# Nanobody variants against a PAS domain-containing protein

Target, a PAS domain-containing protein: MALEWISAVNDTAYISLDKQGRVYVNSAARSLIGLPTNAPFQLTIGYDAAESCLVVAKPEKVKTDAQPFKFDKRAYSKAARRVLEGAGLEDRELPLRFFLIGDGEASKQPHLAYPKGTYAFSLS

Starting nanobody, numbered sequentially rather than by an antibody scheme: EVQLVESGGGVVQPGGSLRLSCAASGFTLKGQQVYWYRQAAGIERELIASINIFDKAAYVDSVKGRFTISRDNSENTMYLQMNSLRAEDTGLYYCAARARRGPGSGPFIRYWGQGTLVTVSS

A model of the two together, with the target as the first chain:
């Protein structure tokens, strides 16, 4: 096949950590997770080292005493270094972009043991 | 075009060893999340070993110390060395990898091989 049409829009959900030390949740990820537009929100963030992925959820969807991360109305949180520390990735250079695994909630895999309402993102 | 092909399965006595291979094509294994799973009759497919994107291996307790996952980036192949095999290790063994579909920024999906049968019997 020689001709492929290129869409002007790429709707891949991702979470990025930028050079300014901010975590950003893009619009596709916010829509998928059910986070508000133009309003602050919170996310619980975890890391699975064996799967090399960030796992995120709205705080009410999971039971943990970990403090959730606060995001402003533009979907930024000044927390990239804290996320890297918690994930054991503190030597990684920014920027980084974590892309959605699968097309929805992470709970679909029987051996992953991730709670309902979680979403998983990976660098690679 | 992503393809994973397992080989090396067979019949072995308890206490014996086998080495499974998984040849990858259509993507490069280096730097990718890779896995071995197994499925015994009447049981859900279970993850048994993985290598993460930073080349760190992890194992479930039932195989730790007996199985070793590895990859050879020059051969674009990963392996599962299985030692001290037991009857309960019998099953279909699948390799899997997490890779991006197509060119550009598509989501990660898990690709599977077709499986190779390991039978441990006296």
């Amino acid at each position: 096949m020689a001709l492929e049409w290129i869409s002007a829009v790429n709707d891949t959900a991702y979470i990025s950590l930028d050079k300014q030390g901010r975590v950003y949740v893009n619009s596709a990820a916010r829509s998928l997770i059910g986070l508000p537009t133009n309003a602050p929100f919170q996310l619980t963030i975890g890391y699975d080292a064996a799967e090399s992925c960030l796992v995120v959820a709205k705080p009410e969807k999971v039971k943990t005493d970990a403090q959730p991360f606060k995001f402003d109305k533009r979907a930024y949180s000044k927390a990239a270094r804290r996320v890297l520390e918690g994930a054991g990735l503190e030597d990684r250079e920014l920027p980084l972009r974590f892309f959605l695994i699968g097309d929805g909630e992470a709970s679909k895999q029987p051996h992953l043991a991730y709670p309902k309402g979680t979403y998983a993102f990976s660098l690679s | 075009e992503v393809q994973l092909v397992e080989s090396g399965g067979g019949v072995v006595q308890p206490g014996g060893s086998l080495r499974l291979s998984c040849a990858a094509s259509g993507f490069t294994l280096k730097g990718q999340q890779v896995y071995w799973y197994r499925q015994a009759a009447g049981i859900e497919r279970e993850l048994i070993a993985s290598i993460n994107i930073f080349d760190k291996a992890a194992y479930v307790d039932s195989v730790k110390g007996r199985f070793t996952i590895s990859r050879d980036n020059s051969e674009n192949t990963m392996y599962l060395q299985m030692n001290s095999l037991r009857a309960e290790d019998t099953g279909l063994y699948y390799c899997a990898a997490r890779a991006r579909r197509g060119p550009g920024s598509g989501p990660f999906i898990r690709y599977w091989g077709q499986g190779t049968l390991v039978t441990v019997s006296s």

All structures and binding outcomes described here are computed, and none is measured.

1. The first replacement is arginine 100 to phenylalanine in the binder's CDR3 loop, where the arginine rests against target Phe99. Once it is introduced, the nanobody is predicted to bind more weakly, and the starting design remains the parent. The variant has no reliable modelled placement, so its contacts cannot explain the loss. An aromatic neighbor on the target is apparently not enough to favor a ring here.

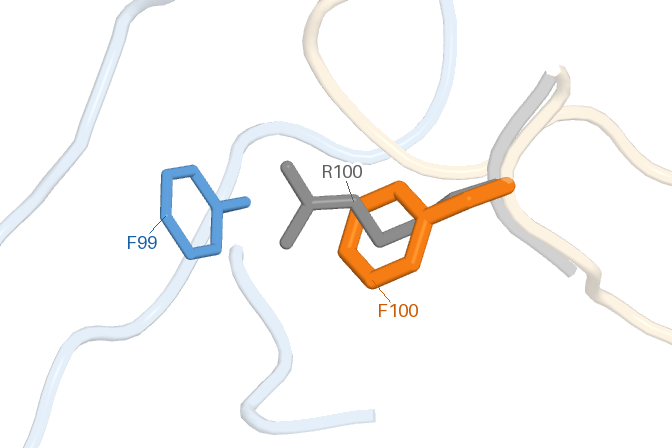
Arginine 100 (gray) to phenylalanine (orange) beside target Phe99 (blue), with the variant laid onto the parent's pose. The close-ups each come from a single predicted structure, whose polar contacts are dashed; the text counts only contacts that most of the models share.

2. This variant changes arginine 98 to asparagine in CDR3. The arginine forms a salt bridge with target Glu51, hydrogen-bonds to that residue's backbone and to target Ser122, and lies against target Ile101. The predicted verdict is that the change destabilizes binding, and the parent stays. No dependable bound structure emerges, but a short, neutral amide probably lacks the reach and charge to serve these partners.

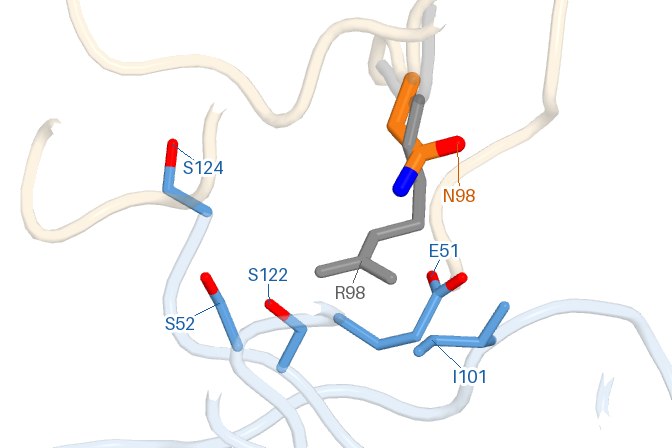
Arginine 98 to asparagine, laid onto the parent's pose, with target Glu51, Ile101 and Ser122.

3. In CDR2, alanine 58 to tyrosine enlarges a side chain that only grazes target Ala50. With this replacement, computed binding comes out far stronger, and the variant becomes the parent. The ring covers target Ala49 and Ala50, probably burying helix surface that a methyl group cannot reach. Nearby contacts also shift: binder Leu47 and Ser50 engage target Ala50, while binder Asn52 and Ile53 lose hydrogen bonds.

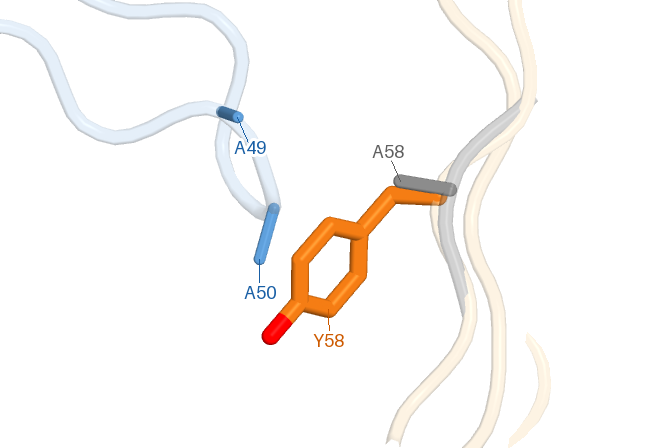
Alanine 58 to tyrosine beside target Ala49 and Ala50, with the old binder laid onto the new pose.

4. Tyrosine 35 to asparagine in CDR1 comes with lysine 56 to asparagine in CDR2. The tyrosine leans on target Glu51 and hydrogen-bonds to it, while the lysine bonds to the backbone of target Gly88. The pair weakens predicted affinity and is dropped. Binder Asn35 scarcely reaches the glutamate, and Asn56 holds no lasting contact. Shortening either side chain could account for the loss.

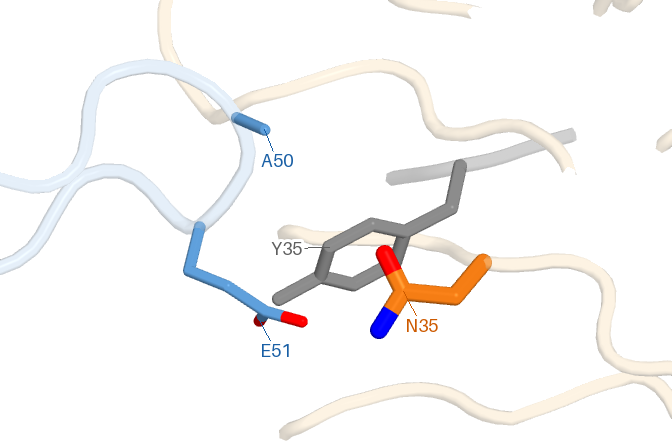
Tyrosine 35 to asparagine, with target Ala50 and Glu51.

5. Phenylalanine 108 to tyrosine adds a hydroxyl to a CDR3 residue that sits against target Phe99, Ile101 and Ser122 and pairs its backbone with target Gly102. On evaluation, this variant is expected to bind about as strongly as the parent, which is retained. The tyrosine keeps those contacts and adds a hydrogen bond to target Ser124, which may only repay the cost of removing the hydroxyl from water.

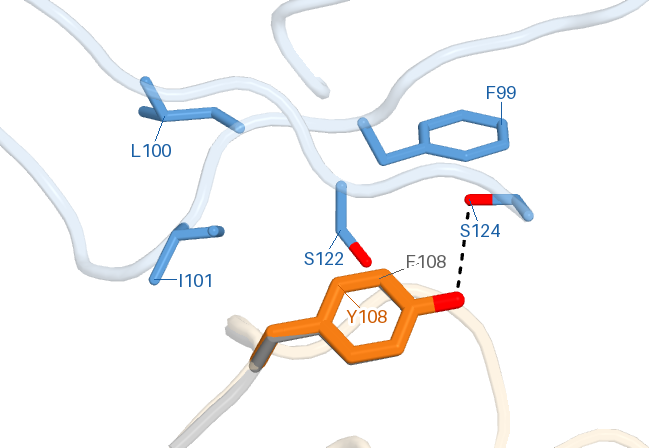
Phenylalanine 108 to tyrosine, with target Phe99, Ile101, Ser122 and Ser124.

6. Asparagine 52 to methionine alters a CDR2 residue lying against target Leu123. Versus the parent, the variant is predicted to bind far worse, and it is set aside. Its position on the target is too uncertain for contacts to be read. The site may need a compact polar group despite the neighboring leucine, since in the starting design this asparagine hydrogen-bonds to the backbone of target Ala49.

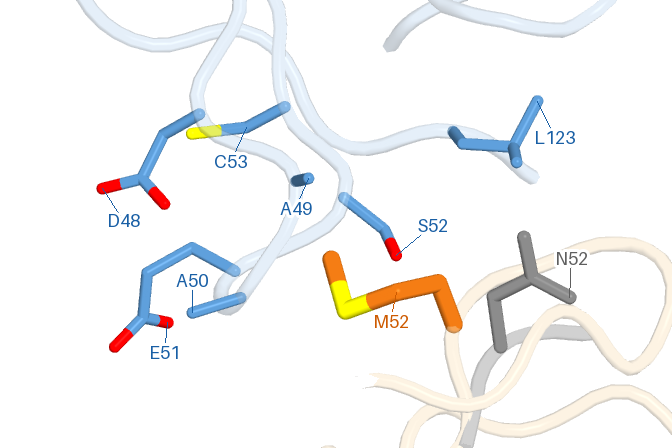
Asparagine 52 to methionine, laid onto the parent's pose, with target Asp48 through Cys53 and Leu123.

7. Next in CDR2, isoleucine 53 to serine trims a side chain that meets target Leu123 and Ser124. Once the serine is in place, modelled binding is neither appreciably tighter nor weaker, and the parent stands. The serine only brushes those residues, but binder Arg100 gains contact with target Phe99 and binder Ser105 hydrogen-bonds to target Thr12. These gains may offset the lost packing, or that packing may contribute little.

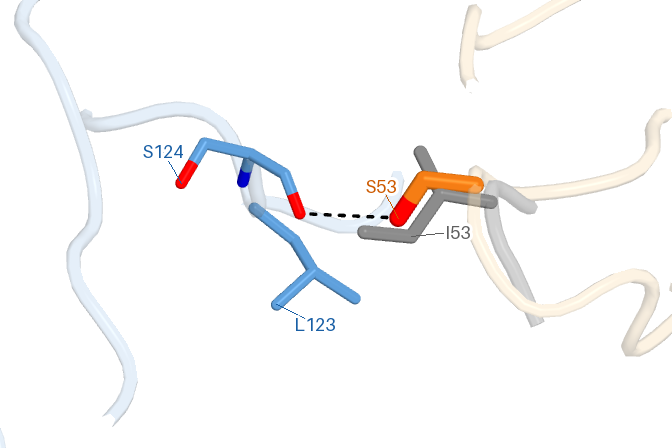
Isoleucine 53 to serine, with target Leu123 and Ser124.

8. Tyrosine 58 to histidine exchanges the binder ring that covers target Ala49 and Ala50. The change is computed to destabilize binding, so the tyrosine stays. Histidine keeps only the contact with target Ala50, and surrounding contacts rearrange. A smaller, more polar ring is probably a poorer cover for these nonpolar methyl groups.

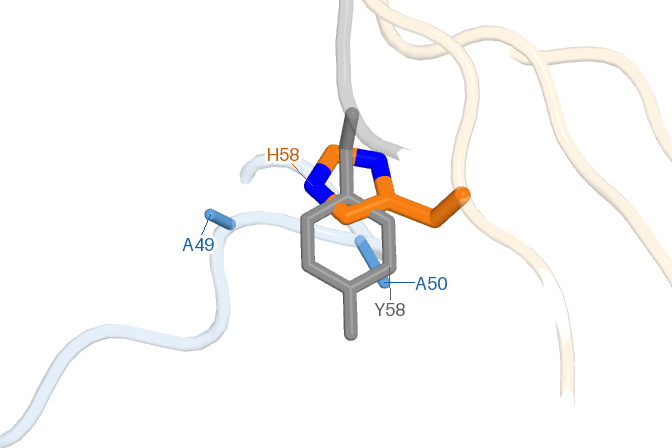
Tyrosine 58 to histidine, with target Ala49 and Ala50.

9. Isoleucine 109 to valine shortens a CDR3 residue that has no persistent contact with the target. With valine, predicted binding comes out stronger, and this variant becomes the parent. The valine makes no lasting contact either. Elsewhere, binder Asn52 and Ile53 regain hydrogen bonds to target Ala49 and Ser52, respectively, while other contacts lapse. An indirect effect on loop shape is possible, but the contacts do not settle the cause.

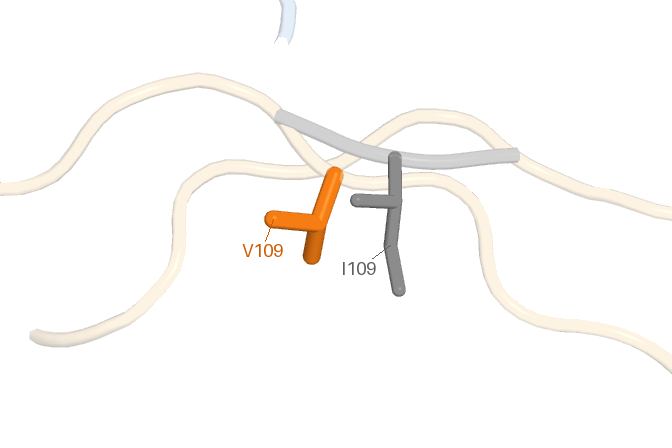
Isoleucine 109 to valine, with no target residue close enough to draw.

10. Proline 107 to glutamate affects a CDR3 residue in glancing contact with target Thr12, Leu100 and Gly102. The replacement greatly weakens predicted affinity and is not kept. The glutamate merely skims target Gly102, and binder Phe108 loses its backbone hydrogen bond with target Leu100. Binder Ser105 and Arg100 also lose contacts. Proline restricts backbone rotation, so it probably holds the loop in a shape that lets its neighbors bind.

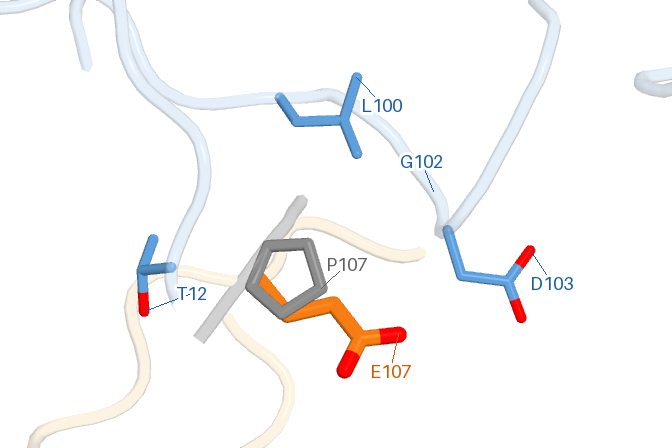
Proline 107 to glutamate, with target Thr12, Leu100, Gly102 and Asp103.

11. Arginine 100 to tryptophan revisits a CDR3 position that now touches target Phe99 and Ser124. When evaluated, this variant is predicted to bind more weakly than the parent, which stays. The tryptophan meets only target Phe99, and contacts in CDR1 and CDR2 shift. Taken with the phenylalanine variant, this suggests that a flexible, charged side chain suits the site better than a rigid aromatic one.

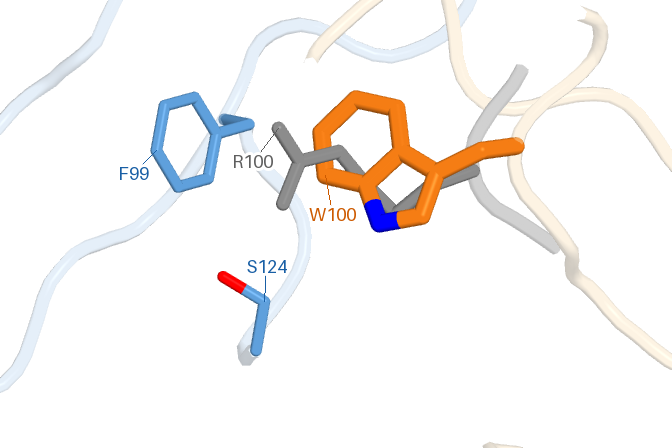
Arginine 100 to tryptophan, with target Phe99 and Ser124.

12. Phenylalanine 54 to methionine in CDR2 accompanies arginine 110 to tyrosine in CDR3. The phenylalanine touches target Leu89, while the arginine forms a salt bridge with target Glu51 and rests on target His111. Versus the parent, the variant is predicted to bind better, and both replacements are carried forward. The methionine fits against target Leu89, Arg92 and Leu123, and the tyrosine against target Ile101, Pro110 and His111. Binder Tyr35, Tyr37 and Leu47 also gain contacts with that histidine. Broader packing plausibly outweighs the lost salt bridge, although neither replacement can be credited alone.

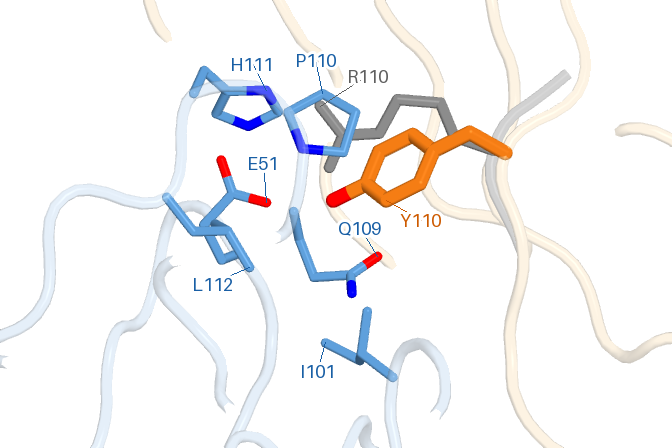
Arginine 110 to tyrosine, with target Glu51, Ile101, Pro110 and His111.

13. Isoleucine 53 to aspartate puts a charge where the binder lies against target Ser52 and Leu123 and makes a backbone hydrogen bond to that serine. Once it is introduced, expected binding weakens, and the parent is retained. The aspartate trades those contacts for a salt bridge with target Arg92. Since serine is tolerated here in an earlier parent, the likelier cost is a carboxylate near nonpolar surface rather than lost bulk alone.

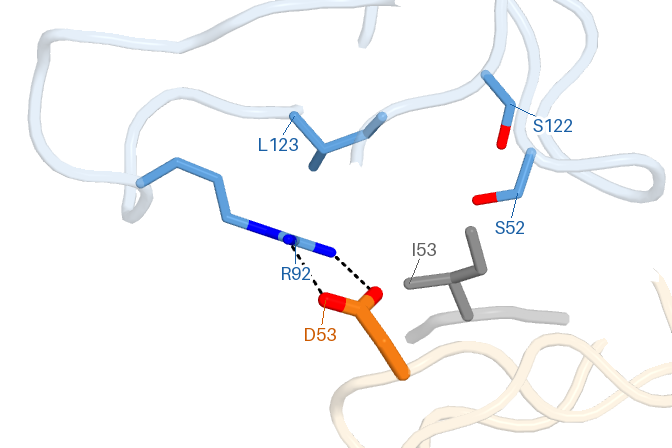
Isoleucine 53 to aspartate, with target Ser52, Arg92 and Leu123.

14. Tyrosine 58 to phenylalanine in CDR2 is combined with serine 105 to glycine in CDR3. The tyrosine sits on target Ala50, and the serine lightly touches target Thr12. The predicted verdict is roughly neutral for binding, and neither is adopted. The phenylalanine covers target Ala49 and Ala50, while the glycine has no stable contact. Unless opposing effects cancel, the ring at position 58 seems to matter more than its hydroxyl.

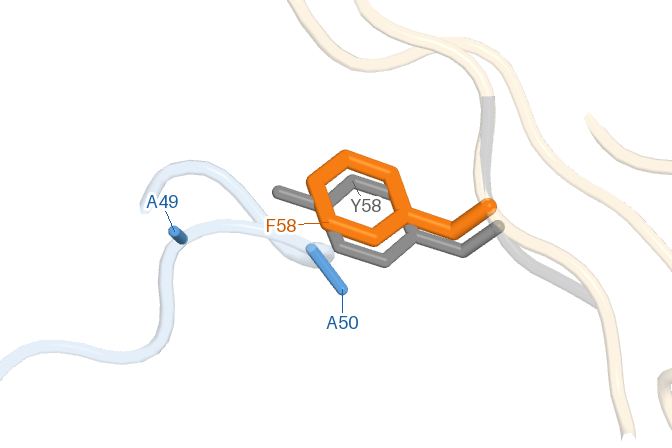
Tyrosine 58 to phenylalanine, with target Ala49 and Ala50.

15. Arginine 98 to isoleucine changes the CDR3 residue that links target Glu51, Ile101 and Ser122. With isoleucine, computed binding comes out far weaker, so the arginine stays. Only the packing against target Ile101 survives, and binder Tyr35 also loses its hydrogen bond to the side chain of target Glu51. As both polar and nonpolar substitutes fare worse, arginine's combination of length, charge and hydrogen-bond donors appears important.

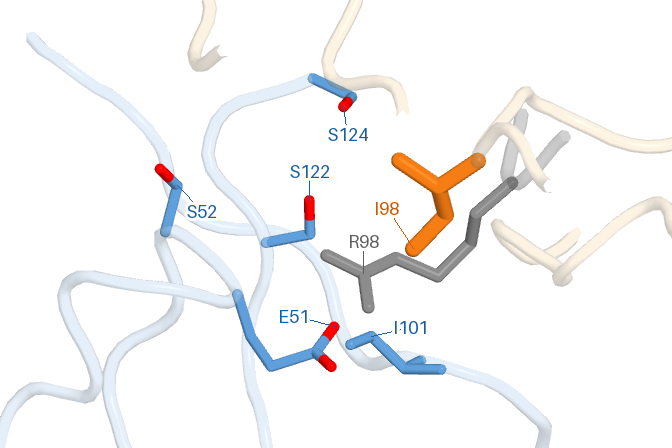
Arginine 98 to isoleucine, with target Glu51, Ile101 and Ser122.

16. Serine 105 to phenylalanine and phenylalanine 108 to leucine come together in CDR3. The serine grazes target Thr12. Binder Phe108 nestles among target Phe99, Ile101, Ser122 and Ser124 and pairs its backbone with target Leu100 and Gly102. The combination sharply lowers predicted affinity and is rejected. Binder Phe105 engages target Asn10 and Thr12, but binder Leu108 loses the target serines and the bond to target Leu100, and binder Pro107 loses its packing. The loop probably seats less well, though either replacement could be responsible.

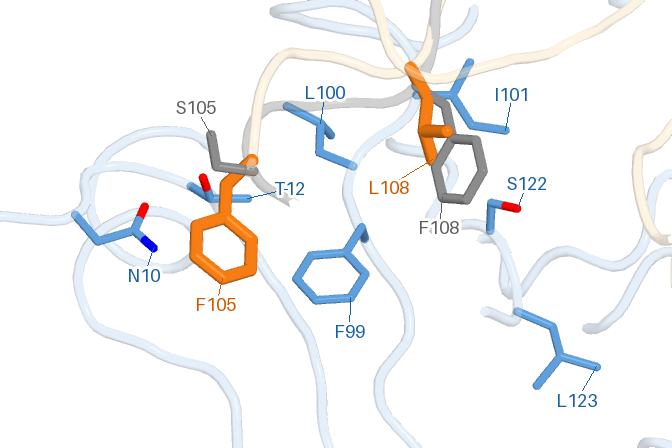
Phenylalanine 108 to leucine and serine 105 to phenylalanine, with target Asn10, Thr12, Phe99, Leu100, Ile101 and Ser122.

The best design overall is variant 12, which has a confidently modelled interface and is predicted to bind far better than the start. It carries alanine 58 to tyrosine, isoleucine 109 to valine, phenylalanine 54 to methionine and arginine 110 to tyrosine.

Its sequence: EVQLVESGGGVVQPGGSLRLSCAASGFTLKGQQVYWYRQAAGIERELIASINIMDKAYYVDSVKGRFTISRDNSENTMYLQMNSLRAEDTGLYYCAARARRGPGSGPFVYYWGQGTLVTVSS

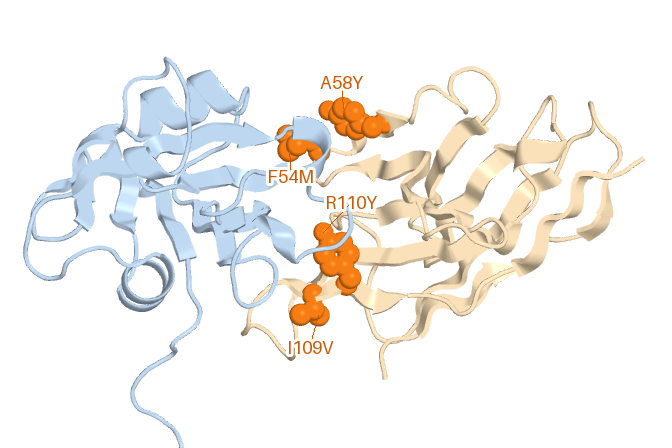
The final complex, with the target pale blue, the binder pale orange and the side chains that differ from the start as orange spheres.

Against this target, the predictions favor a binder that meets target Glu51 with a long, positive arginine at position 98, supported by hydrogen bonds from binder Gln33 and Tyr35. In CDR2, they favor tyrosine or phenylalanine at 58 over the target's helical alanines, a compact asparagine at 52 and an uncharged residue at 53. In CDR3, they favor arginine at 100, proline at 107, phenylalanine or tyrosine at 108 and valine at 109, with the loop's backbone paired to target Leu100 and Gly102. Binder Met54 and Tyr110, favored as a pair, extend the packing around target Leu123 and His111.

The predictions argue against shorter, neutral side chains at binder position 98, aromatic rings at 100, methionine at 52, alanine or histidine at 58, and acidic residues at 53 or 107. An added hydrogen bond or salt bridge does not by itself improve computed binding, and residues with little direct contact can still matter, probably through the shape of the loop.